An arginine on a helix gives this site its most distinctive feature: a long side chain whose positive charge invites an acidic partner, while its carbon chain offers a surface for a ring to rest on. It belongs to a metallophosphoesterase from Pseudomonas, one of a family of enzymes that typically use bound metal ions to cleave phosphate esters. The chain modelled here may be a single domain of the protein.

Target: MADEVGAKAKIESASPVHCDIRAVPGLMKILIYSDLHNEFDRFQPPPVDVDLVVLAGDIDLLTRGVRWANESFDCPVIYCCGNHELYKGHIDRTLDKMKAAAGSHVRVMENEILIQGHVRFLVSTAWTDFTGTGDVVAASSVCAREMTDFRVIRAGENYRRLRPSDLIEKNRVTRDFLTRELATPFAGKTIVVNHHCPIPEAAGNDQEGHVSAAYFNRWHNLLAQADGWIFGHTHHAIDDYFGQCRLISNPRGYPSEITGFDPYKIVEF

The binder is a nanobody, a single antibody domain that reaches its target mainly through three loops, CDR1, CDR2 and CDR3. Residues are numbered sequentially along each chain as shown, not by an antibody scheme.

Starting binder: QVQLVESGGGLVQPGRSLRLSCAASGYDVRYYDMAWYRQAPGKQRELVASIFLLDITDYADSVKGRFTISRDNGKNTVYLQMNSLKPEDTAVYYCNVLARHYWGQGTQVTVSS

Here is the predicted structure of the unmutated complex.
């Protein structure tokens, strides 16, 4: 985006006291996609009239998803990385390359905030801490053995293979970020954007045993503090409420996979 | 529903070769991490070979250099080529989708004189 909406509204008042307030906009229309997996089959978005697009990860590998987003949308785009963005890349440095490739209207964000109008977005991949199934040691071991992430994502200065401990640290940082920012009062709506699923109730039943600890967090207390929570990764579409929080995932999934994906998934806040 | 059908087992002499096949239905082997496991009598099931996205492979130390996992996306089939077979390779062999662990009947491999 050539500019970012966040300027204060101008006052039209005859009173002797001027306040620099923005006109309160109507509800924000948000188009939501995740898990498009353009690396397997390129997705062509239908034409829609929305204020903002949220991409909740696993769009394509490396910078390709960002370049696709630059060309696919004319409105502001929030791009949250998933695990697939990092394939053949590096847990930290690939993000820098993605940010450098982003057009002016596309924001690649990690532990970052965007305020647009009366909406505050808190954006991070999240990962998990592998505690969700009750045995972090067992979950770390089986996930490191059985998941592609730990073969094709590099970490550290020497580009070693990614380890579960790297992700546990990323998750801790994100949890601290979300805890702090959700506790900070905001007059409008707060929407969290993750790739990884915030609660097990929304994760579906596709994984079994300790591998499922790589797919969800247990962030019920954080979720209760948001007006919306957008995520991906599970390949199971959901649009439902947890208390006051609207919990949304709109994943395309792999070719031929049936996820409940809606190419017209527009929500209003 | 996922269905995996293993085949190609049999009785062979030490030093010989077998190729196991795993025909999949209900999902496309191209997009999932796949593995072969084996279980010998009185022992726990063990991971033998894995094939991940981007065709990255891993092997158990006991079979490294002798076994090769591969897949044919057109036939929706995963293979295990087993060379230089030893009596300790005797087991029922199972293929599986790594994160999900759906177990079928497997295919028996017996290596003996």
């Amino acid at each position: 985006m050539a500019d970012e909406v966040g300027a204060k509204a101008k006052i039209e008042s005859a009173s002797p006291v001027h306040c620099d307030i923005r006109a309160v906009p109507g509800l924000m229309k948000i188009l939501i996609y995740s898990d498009l997996h353009n690396e397997f089959d390129r997705f062509q978005p239908p034409p829609v009239d929305v204020d903002l697009v949220v991409l909740a990860g696993d769009i394509d590998l490396l910078t390709r998803g960002v370049r696709w987003a630059n060309e696919s949308f004319d409105c502001p785009v929030i791009y949250c990385c998933g695990n697939h963005e990092l394939y053949k890349g590096h847990i930290d440095r690939t993000l820098d390359k993605m940010k450098a490739a982003a057009g002016s209207h596309v924001r690649v964000m990690e532990n970052e905030i965007l305020i647009q109008g009366h909406v505050r977005f808190l954006v991070s991949t999240a990962w998990t801490d592998f505690t969700g199934t009750g045995d972090v040691v067992a979950a770390s071991s089986v996930c490191a053995r059985e998941m592609t992430d730990f073969r094709v994502i590099r970490a550290g200065e020497n580009y070693r293979r990614l380890r579960p401990s790297d992700l546990i640290e990323k998750n801790r940082v994100t949890r601290d970020f979300l805890t702090r920012e959700l506790a900070t009062p905001f007059a409008g709506k707060t929407i969290v954007v993750n790739h990884h699923c915030p609660i097990p109730e929304a994760a579906g039943n596709d994984q079994e045993g300790h591998v499922s600890a790589a797919y969800f967090n247990r962030w019920h207390n954080l979720l209760a503090q948001a007006d919306g929570w957008i995520f991906g990764h599970t390949h199971h579409a959901i649009d439902d409420y947890f208390g006051q929080c609207r919990l949304i995932s709109n994943p395309r999934g792999y070719p031929s996979e049936i996820t409940g994906f809606d190419p017209y998934k527009i929500v209003e806040f | 529903q996922v269905q995996l059908v293993e085949s190609g087992g049999g009785l062979v002499q030490p030093g010989r070769s077998l190729r196991l096949s795993c025909a999949a239905s209900g999902y496309d082997v191209r997009y999932y991490d796949m593995a072969w496991y084996r279980q010998a009598p009185g022992k726990q099931r063990e991971l033998v070979a894995s094939i991940f996205l981007l065709d990255i492979t891993d092997y158990a130390d006991s079979v490294k250099g002798r076994f090769t996992i591969s897949r044919d996306n057109g036939k929706n089939t995963v293979y295990l080529q087993m060379n230089s077979l030893k009596p300790e390779d005797t087991a029922v062999y199972y293929c599986n989708v790594l994160a999900r662990h759906y177990w079928g009947q497997g295919t028996q491999v017996t290596v003996s004189s």

The arginine is the target's R151. Around it on helices lie E146, T148 and V152, and loops contribute F40, K88, E208 and Y254. In the starting model, the binder's CDR2 covers R151, with F52 against it and D58 forming a salt bridge to it. CDR1 sets Y31 and Y32 near Y254 and hydrogen-bonds T148 through D33. CDR3 reaches E146, D206 and E208.

Nothing here was tested at the bench: the structures are computed, and each effect is called from how favorably a prediction model rates the interface. Each variant is compared with the parent, the best design so far.

### Variant 1: positions 52 and 98

This variant combines F to D at position 52, in CDR2, with L to I at position 98, in CDR3. In the parent, F52 lies against the target's E146, M147, T148 and R151, and L98 rests on E146.

The short version for this pair: likely much worse binding. The parent stays. The model does not place either new side chain reliably, so there are no new contacts to read. Aspartate gives up the broad aromatic surface of F52 and brings a negative charge close to E146, a plausible cause, though the mutation at 98 is not separated from it.

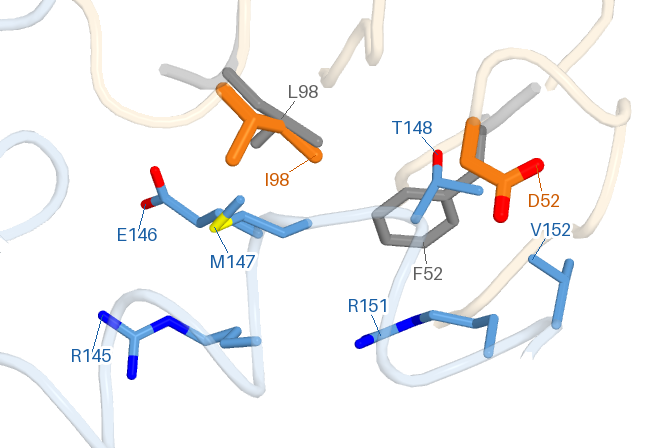
F to D at position 52 and L to I at position 98, laid onto the parent's pose near R145, E146, M147, T148, R151 and V152, with old side chains gray, new ones orange and target residues blue. Only one of the repeated predictions is pictured each time, with dashes for its possible hydrogen bonds; only those that persist from model to model count as bonds in the text.

### Variant 2: positions 58 and 99

Here D to Q at position 58, in CDR2, joins A to G at position 99, in CDR3. D58 makes the salt bridge with the target's R151; A99 has only slight contact with E146, Q207, E208 and V211.

Entry for this variant of the nanobody. Verdict: equivalent binder, by prediction. The parent is kept. Q58 still hydrogen-bonds R151, G99 pairs backbone to backbone with E208, and the binder's H101 now touches D206. Glutamine is polar but uncharged, so it probably keeps part of what aspartate offers the arginine.

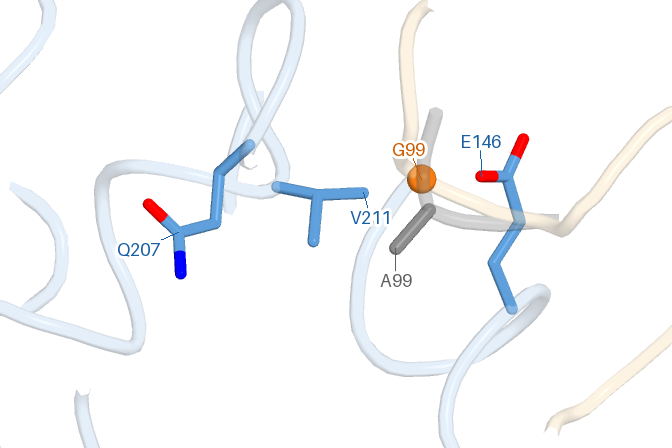
A to G at position 99, near the target's E146, Q207 and V211.

### Variant 3: positions 33 and 52

The mutations are D to G at position 33, in CDR1, and F to A at position 52. D33 hydrogen-bonds T148 of the target, both at its backbone and at its side chain. F52 covers E146, M147, T148 and R151.

Against the target, this variant is predicted to perform worse than the parent, which remains in place. G33 has no lasting contact, and A52 reaches only T148. The binder's S50 gains a hydrogen bond to R151, but L53 loses its backbone hydrogen bond to T148 and L54 its contact with V152. Both replacements are much smaller and remove interactions, so the loss probably reflects missing contact, in shares that cannot be divided.

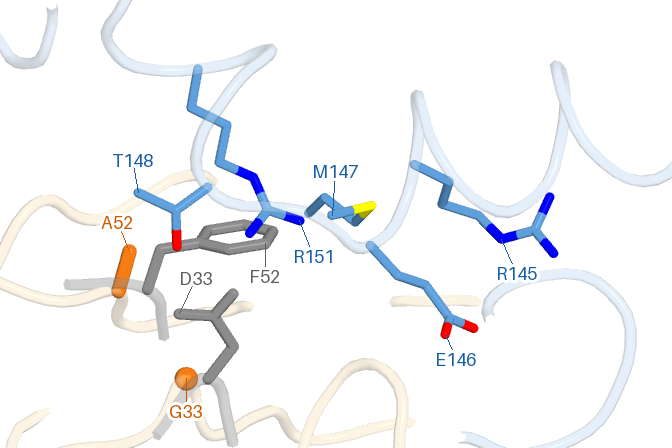
D to G at position 33 and F to A at position 52, near the target's R145, E146, M147, T148 and R151.

### Variant 4: positions 52 and 102

F to Y at position 52 is paired with Y to H at position 102, in CDR3. F52 has the contacts already described; Y102 only grazes the target's D206.

After these mutations, the affinity for the target is expected to be about the same, and the parent carries on. Y52 keeps all of phenylalanine's contacts and adds hydrogen bonds to R151 and to the backbone of R145. H102 has no lasting contact, and the binder's L54 loses touch with V152. Tyrosine preserves the aromatic ring, which may be why this change is tolerated; the contacts do not show why the added hydrogen bonds bring no gain.

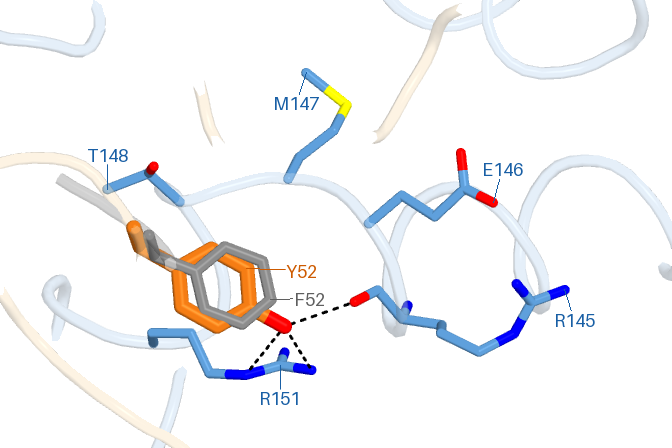
F to Y at position 52, near the target's R145, E146, M147, T148 and R151.

### Variant 5: position 98

A single mutation, L to Q at position 98, replaces a greasy CDR3 side chain with a polar one. L98 rests on the target's E146.

The short version for L to Q at position 98: likely no change. The parent is retained. Q98 still lies against E146. Elsewhere in CDR3, H101 pairs backbone to backbone with D206, and W103 hydrogen-bonds E208. Glutamine is similar in length to leucine and suits a polar neighbor, which may explain the tolerance; why the extra hydrogen bonds do not help is unclear.

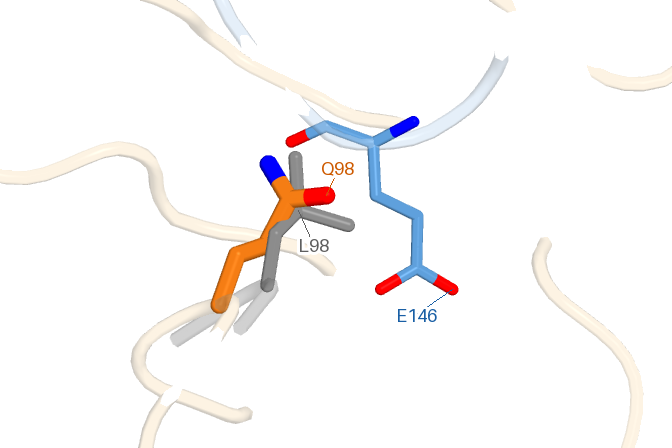
L to Q at position 98, near the target's E146.

### Variant 6: positions 32 and 54

This variant carries Y to I at position 32, in CDR1, and L to G at position 54, in CDR2. Y32 sits against the target's Y254, while L54 touches K88 and V152.

Entry for this variant. Verdict: a severely impaired binder, as modelled. The parent is unchanged. Neither new residue is positioned with confidence, so their contacts cannot be read. One mutation removes an aromatic ring and the other an entire side chain; either loss could matter, and the pair does not say which dominates.

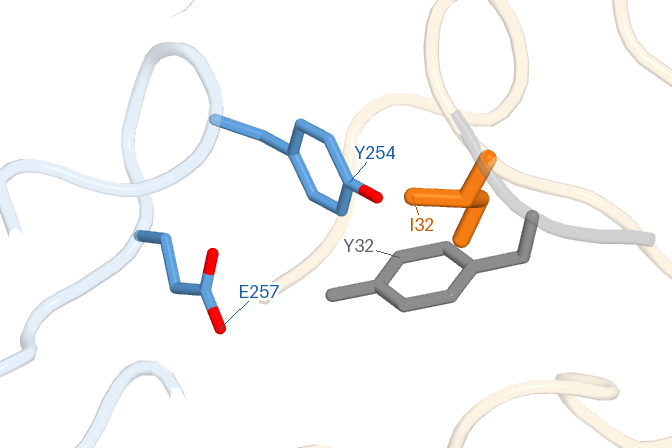
Y to I at position 32, near the target's Y254 and E257.

### Variant 7: positions 31 and 52

Y to L at position 31, in CDR1, comes with F to D at position 52. Y31 lies among the target's F40, Y254 and P255; F52 covers the helix around E146 and R151.

Against the target, this variant is predicted to perform far worse than the parent, which is kept. The model settles on no dependable placement for L31 or D52. Two aromatic rings disappear together, a likely source of trouble. Aspartate at 52 also featured in the first variant, again with a partner, so neither case isolates it.

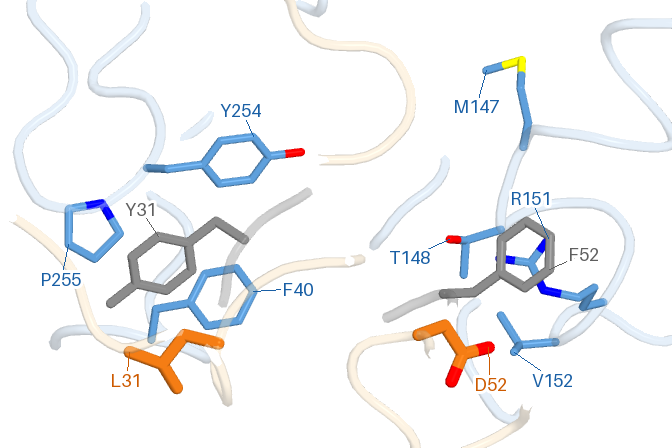
Y to L at position 31 and F to D at position 52, near the target's F40, M147, T148, R151, V152, Y254 and P255.

### Variant 8: positions 32 and 54

The same two positions as in variant 6 now take Y to H at 32 and L to E at 54. Y32 contacts the target's Y254, and L54 contacts K88 and V152.

After these mutations, the affinity for the target is predicted to be lower, so the parent stands. H32 still meets Y254. E54 forms a salt bridge with K88 but gives up V152. The binder's L53 now touches Y87, while I56 loses R151. A charged side chain is a poor match for the nonpolar V152, which may outweigh the new salt bridge, although the histidine could also contribute.

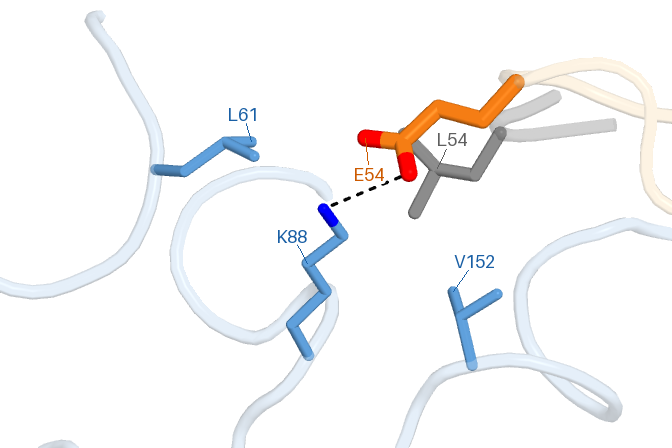
L to E at position 54, near the target's L61, K88 and V152.

### Variant 9: position 31

Y to R at position 31 stands alone. Y31 nestles against the target's F40, Y254 and P255.

The short version for Y to R at position 31: likely much worse binding. The parent holds its place. The arginine has no trustworthy position in the model. Because this is the only mutation, the predicted loss belongs to it, and the probable reason is that a charged, flexible chain replaces an aromatic ring in a largely nonpolar pocket.

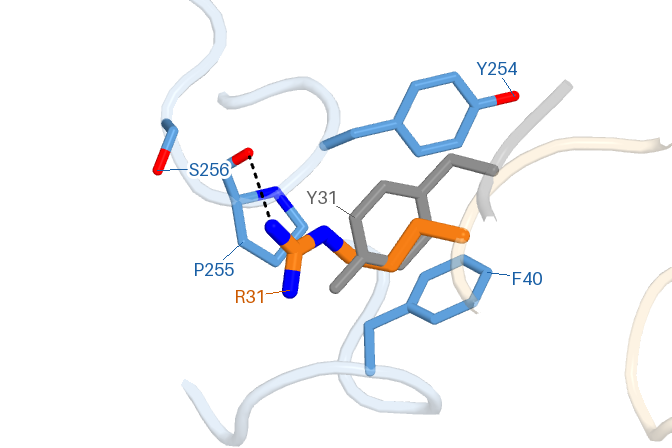
Y to R at position 31, near the target's F40, Y254, P255 and S256.

### Variant 10: positions 98 and 101

L to F at position 98 is combined with H to G at position 101, both in CDR3. L98 rests on the target's E146; H101 hydrogen-bonds E146 and touches E208.

Entry for this variant of the nanobody. Verdict: predicted to be an improved binder. It becomes the new parent, so F98 and G101 carry forward. F98 still lies against E146, whereas G101 makes only passing contact with E208. Phenylalanine offers a larger surface than leucine, which may compensate for the lost histidine contacts, but this pair alone cannot assign the credit.

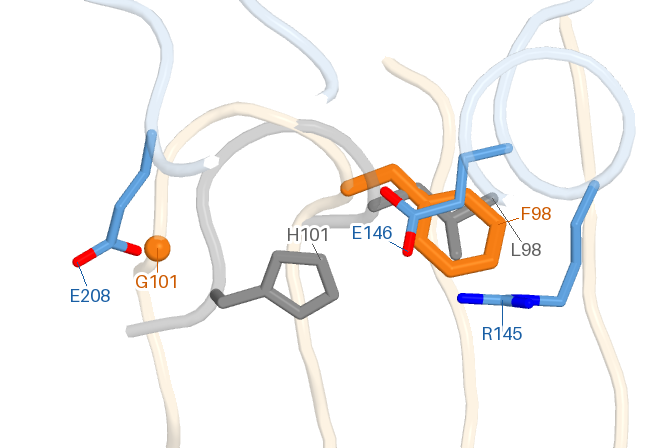
L to F at position 98 and H to G at position 101, near the target's R145, E146 and E208.

### Variant 11: positions 52 and 101

Built on the new parent, this variant has F to L at position 52 and G to L at position 101. F52 keeps its contacts with the target's E146, M147, T148 and R151; G101 only brushes E208.

Against the target, this variant is predicted to perform far worse than the parent, which is retained. Neither leucine is placed reliably. Leucine at 52 is still nonpolar but lacks a ring, while leucine at 101 puts bulk where there was none; either may be responsible.

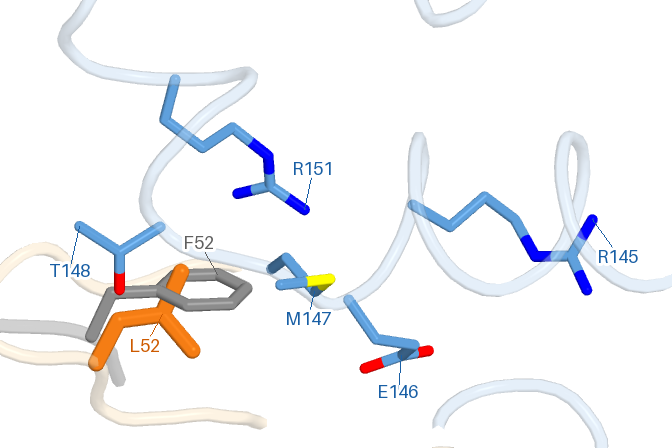
F to L at position 52, near the target's R145, E146, M147, T148 and R151.

### Variant 12: position 98

F to L at position 98 restores the starting residue while G101 stays. F98 rests on the target's E146.

After F to L at position 98, the affinity for the target is expected to be lower, and the parent continues with phenylalanine. L98 also meets E146, and the binder's Y37 hydrogen-bonds that glutamate. However, D33 loses its hydrogen bond to the backbone of T148, and L53 loses its contact with T148. With G101 constant, the comparison isolates position 98: phenylalanine is preferred to leucine here, perhaps for its larger aromatic surface.

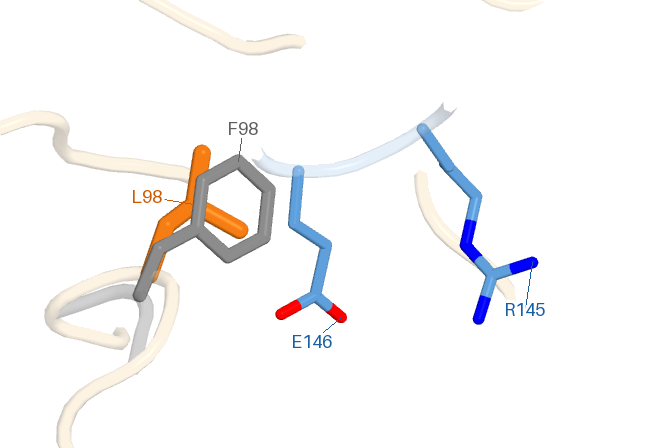
F to L at position 98, near the target's R145 and E146.

### Variant 13: positions 99 and 101

Two basic residues enter CDR3: A to K at position 99 and G to R at position 101. A99 pairs backbone to backbone with the target's E208 and touches V211; G101 has slight contact with E208.

The short version for this pair: likely no change. The parent is kept. K99 preserves the backbone pairing and reaches Q207 and Y215, but no longer V211. R101 forms a salt bridge with E146. Opposite charges make that bridge reasonable; the contacts do not settle why it brings no predicted benefit.

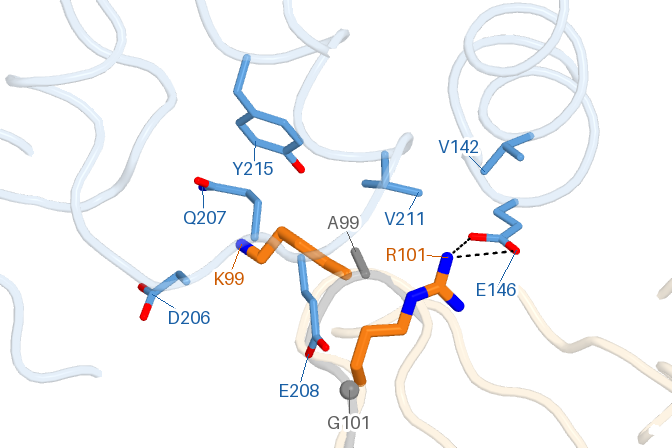
A to K at position 99 and G to R at position 101, near the target's V142, E146, D206, Q207, E208, V211 and Y215.

### Variant 14: positions 52 and 98

F to L occurs twice, at position 52 and at position 98. F52 spans the target's E146, M147, T148 and R151, and F98 lies against E146.

Entry for this variant. Verdict: a strongly impaired binder, by prediction. The parent remains. L52 keeps T148 and R151 but loses E146 and M147; L98 still contacts E146. Hydrogen bonds to T148 from D33 and from the backbone of L53 disappear, as does the backbone pairing of A99 with E208. Leucine at 98 alone is predicted to cost less, so losing the ring at 52 probably adds to the damage.

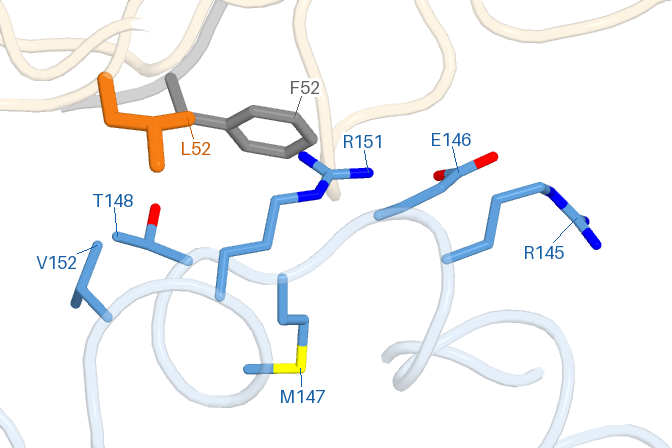
F to L at position 52, near the target's R145, E146, M147, T148, R151 and V152.

### Variant 15: position 58

D to E at position 58 lengthens an acidic CDR2 side chain without changing its charge. D58 forms a salt bridge with the target's R151.

Against the target, this variant is predicted to perform better than the parent, and it takes over that role with E58. The glutamate forms salt bridges with both R151 and R161. Its extra length probably lets one negative charge serve two positive partners, and no other mutation shares the credit.

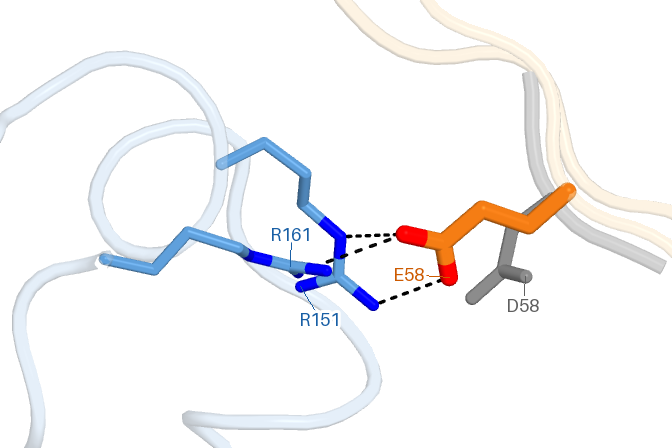
D to E at position 58, near the target's R151 and R161.

### Variant 16: positions 54 and 99

L to F at position 54, in CDR2, joins A to E at position 99, in CDR3. L54 touches the target's K88 and V152. A99 hydrogen-bonds E146 through its backbone, pairs backbone to backbone with E208 and touches V211.

After these mutations, the affinity for the target is predicted to be higher, and this variant becomes the parent. F54 keeps its earlier contacts and adds L61 and Y87. E99 retains A99's interactions, adds contact with M147 and hydrogen-bonds Y215. The binder's L53 gains F40, while F52 gives up T148. Larger side chains with more to touch may explain the gain, but the two mutations are not separated.

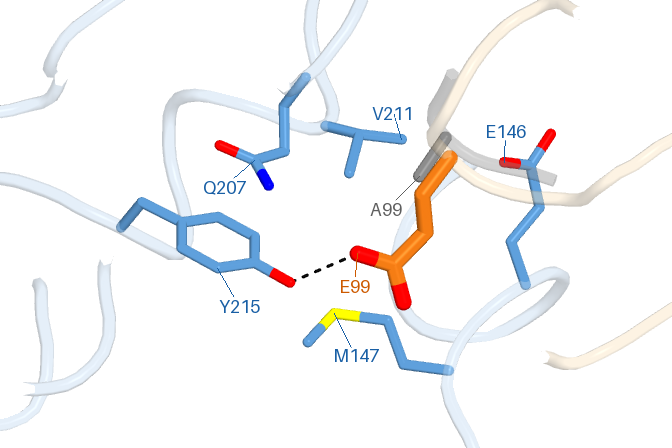
A to E at position 99, near the target's E146, M147, Q207, V211 and Y215.

### The resulting binder

The last variant is the best of the series, predicted to bind far better than the start. It carries F54, E58, F98, E99 and G101.

Final binder: QVQLVESGGGLVQPGRSLRLSCAASGYDVRYYDMAWYRQAPGKQRELVASIFLFDITEYADSVKGRFTISRDNGKNTVYLQMNSLKPEDTAVYYCNVFERGYWGQGTQVTVSS

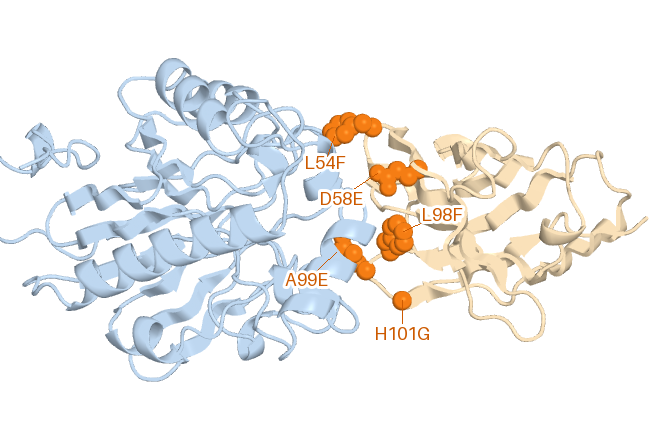
The whole final complex, with the target pale blue, the binder pale orange and the side chains that differ from the start shown as orange spheres.

### What this target wants from a binder

The predictions favor an aromatic residue at position 52, over E146, M147 and R151. Tyrosine is tolerated there, while leucine, alanine and aspartate appear only in weaker variants, always with a partner mutation. Y31 is worth keeping beside F40, Y254 and P255, since arginine alone is predicted to be very costly. Y32 and D33 also look worth keeping, though their replacements were never tested singly.

Position 58 calls for an acidic side chain, with glutamate favored over aspartate because it can engage both R151 and R161. Position 98 favors phenylalanine over leucine against E146. At position 54, a large nonpolar side chain seems to suit the surface around L61, Y87, K88 and V152; glycine and glutamate fall in weaker variants, again in combination. Position 99 accepts small or basic residues without clear change, and glutamate there accompanies a gain shared with F54.

What to avoid, on these predictions, is charge in the pocket around Y31 and the loss of the ring at 52. New polar contacts also deserve caution: several variants gain hydrogen bonds or a salt bridge with no predicted improvement.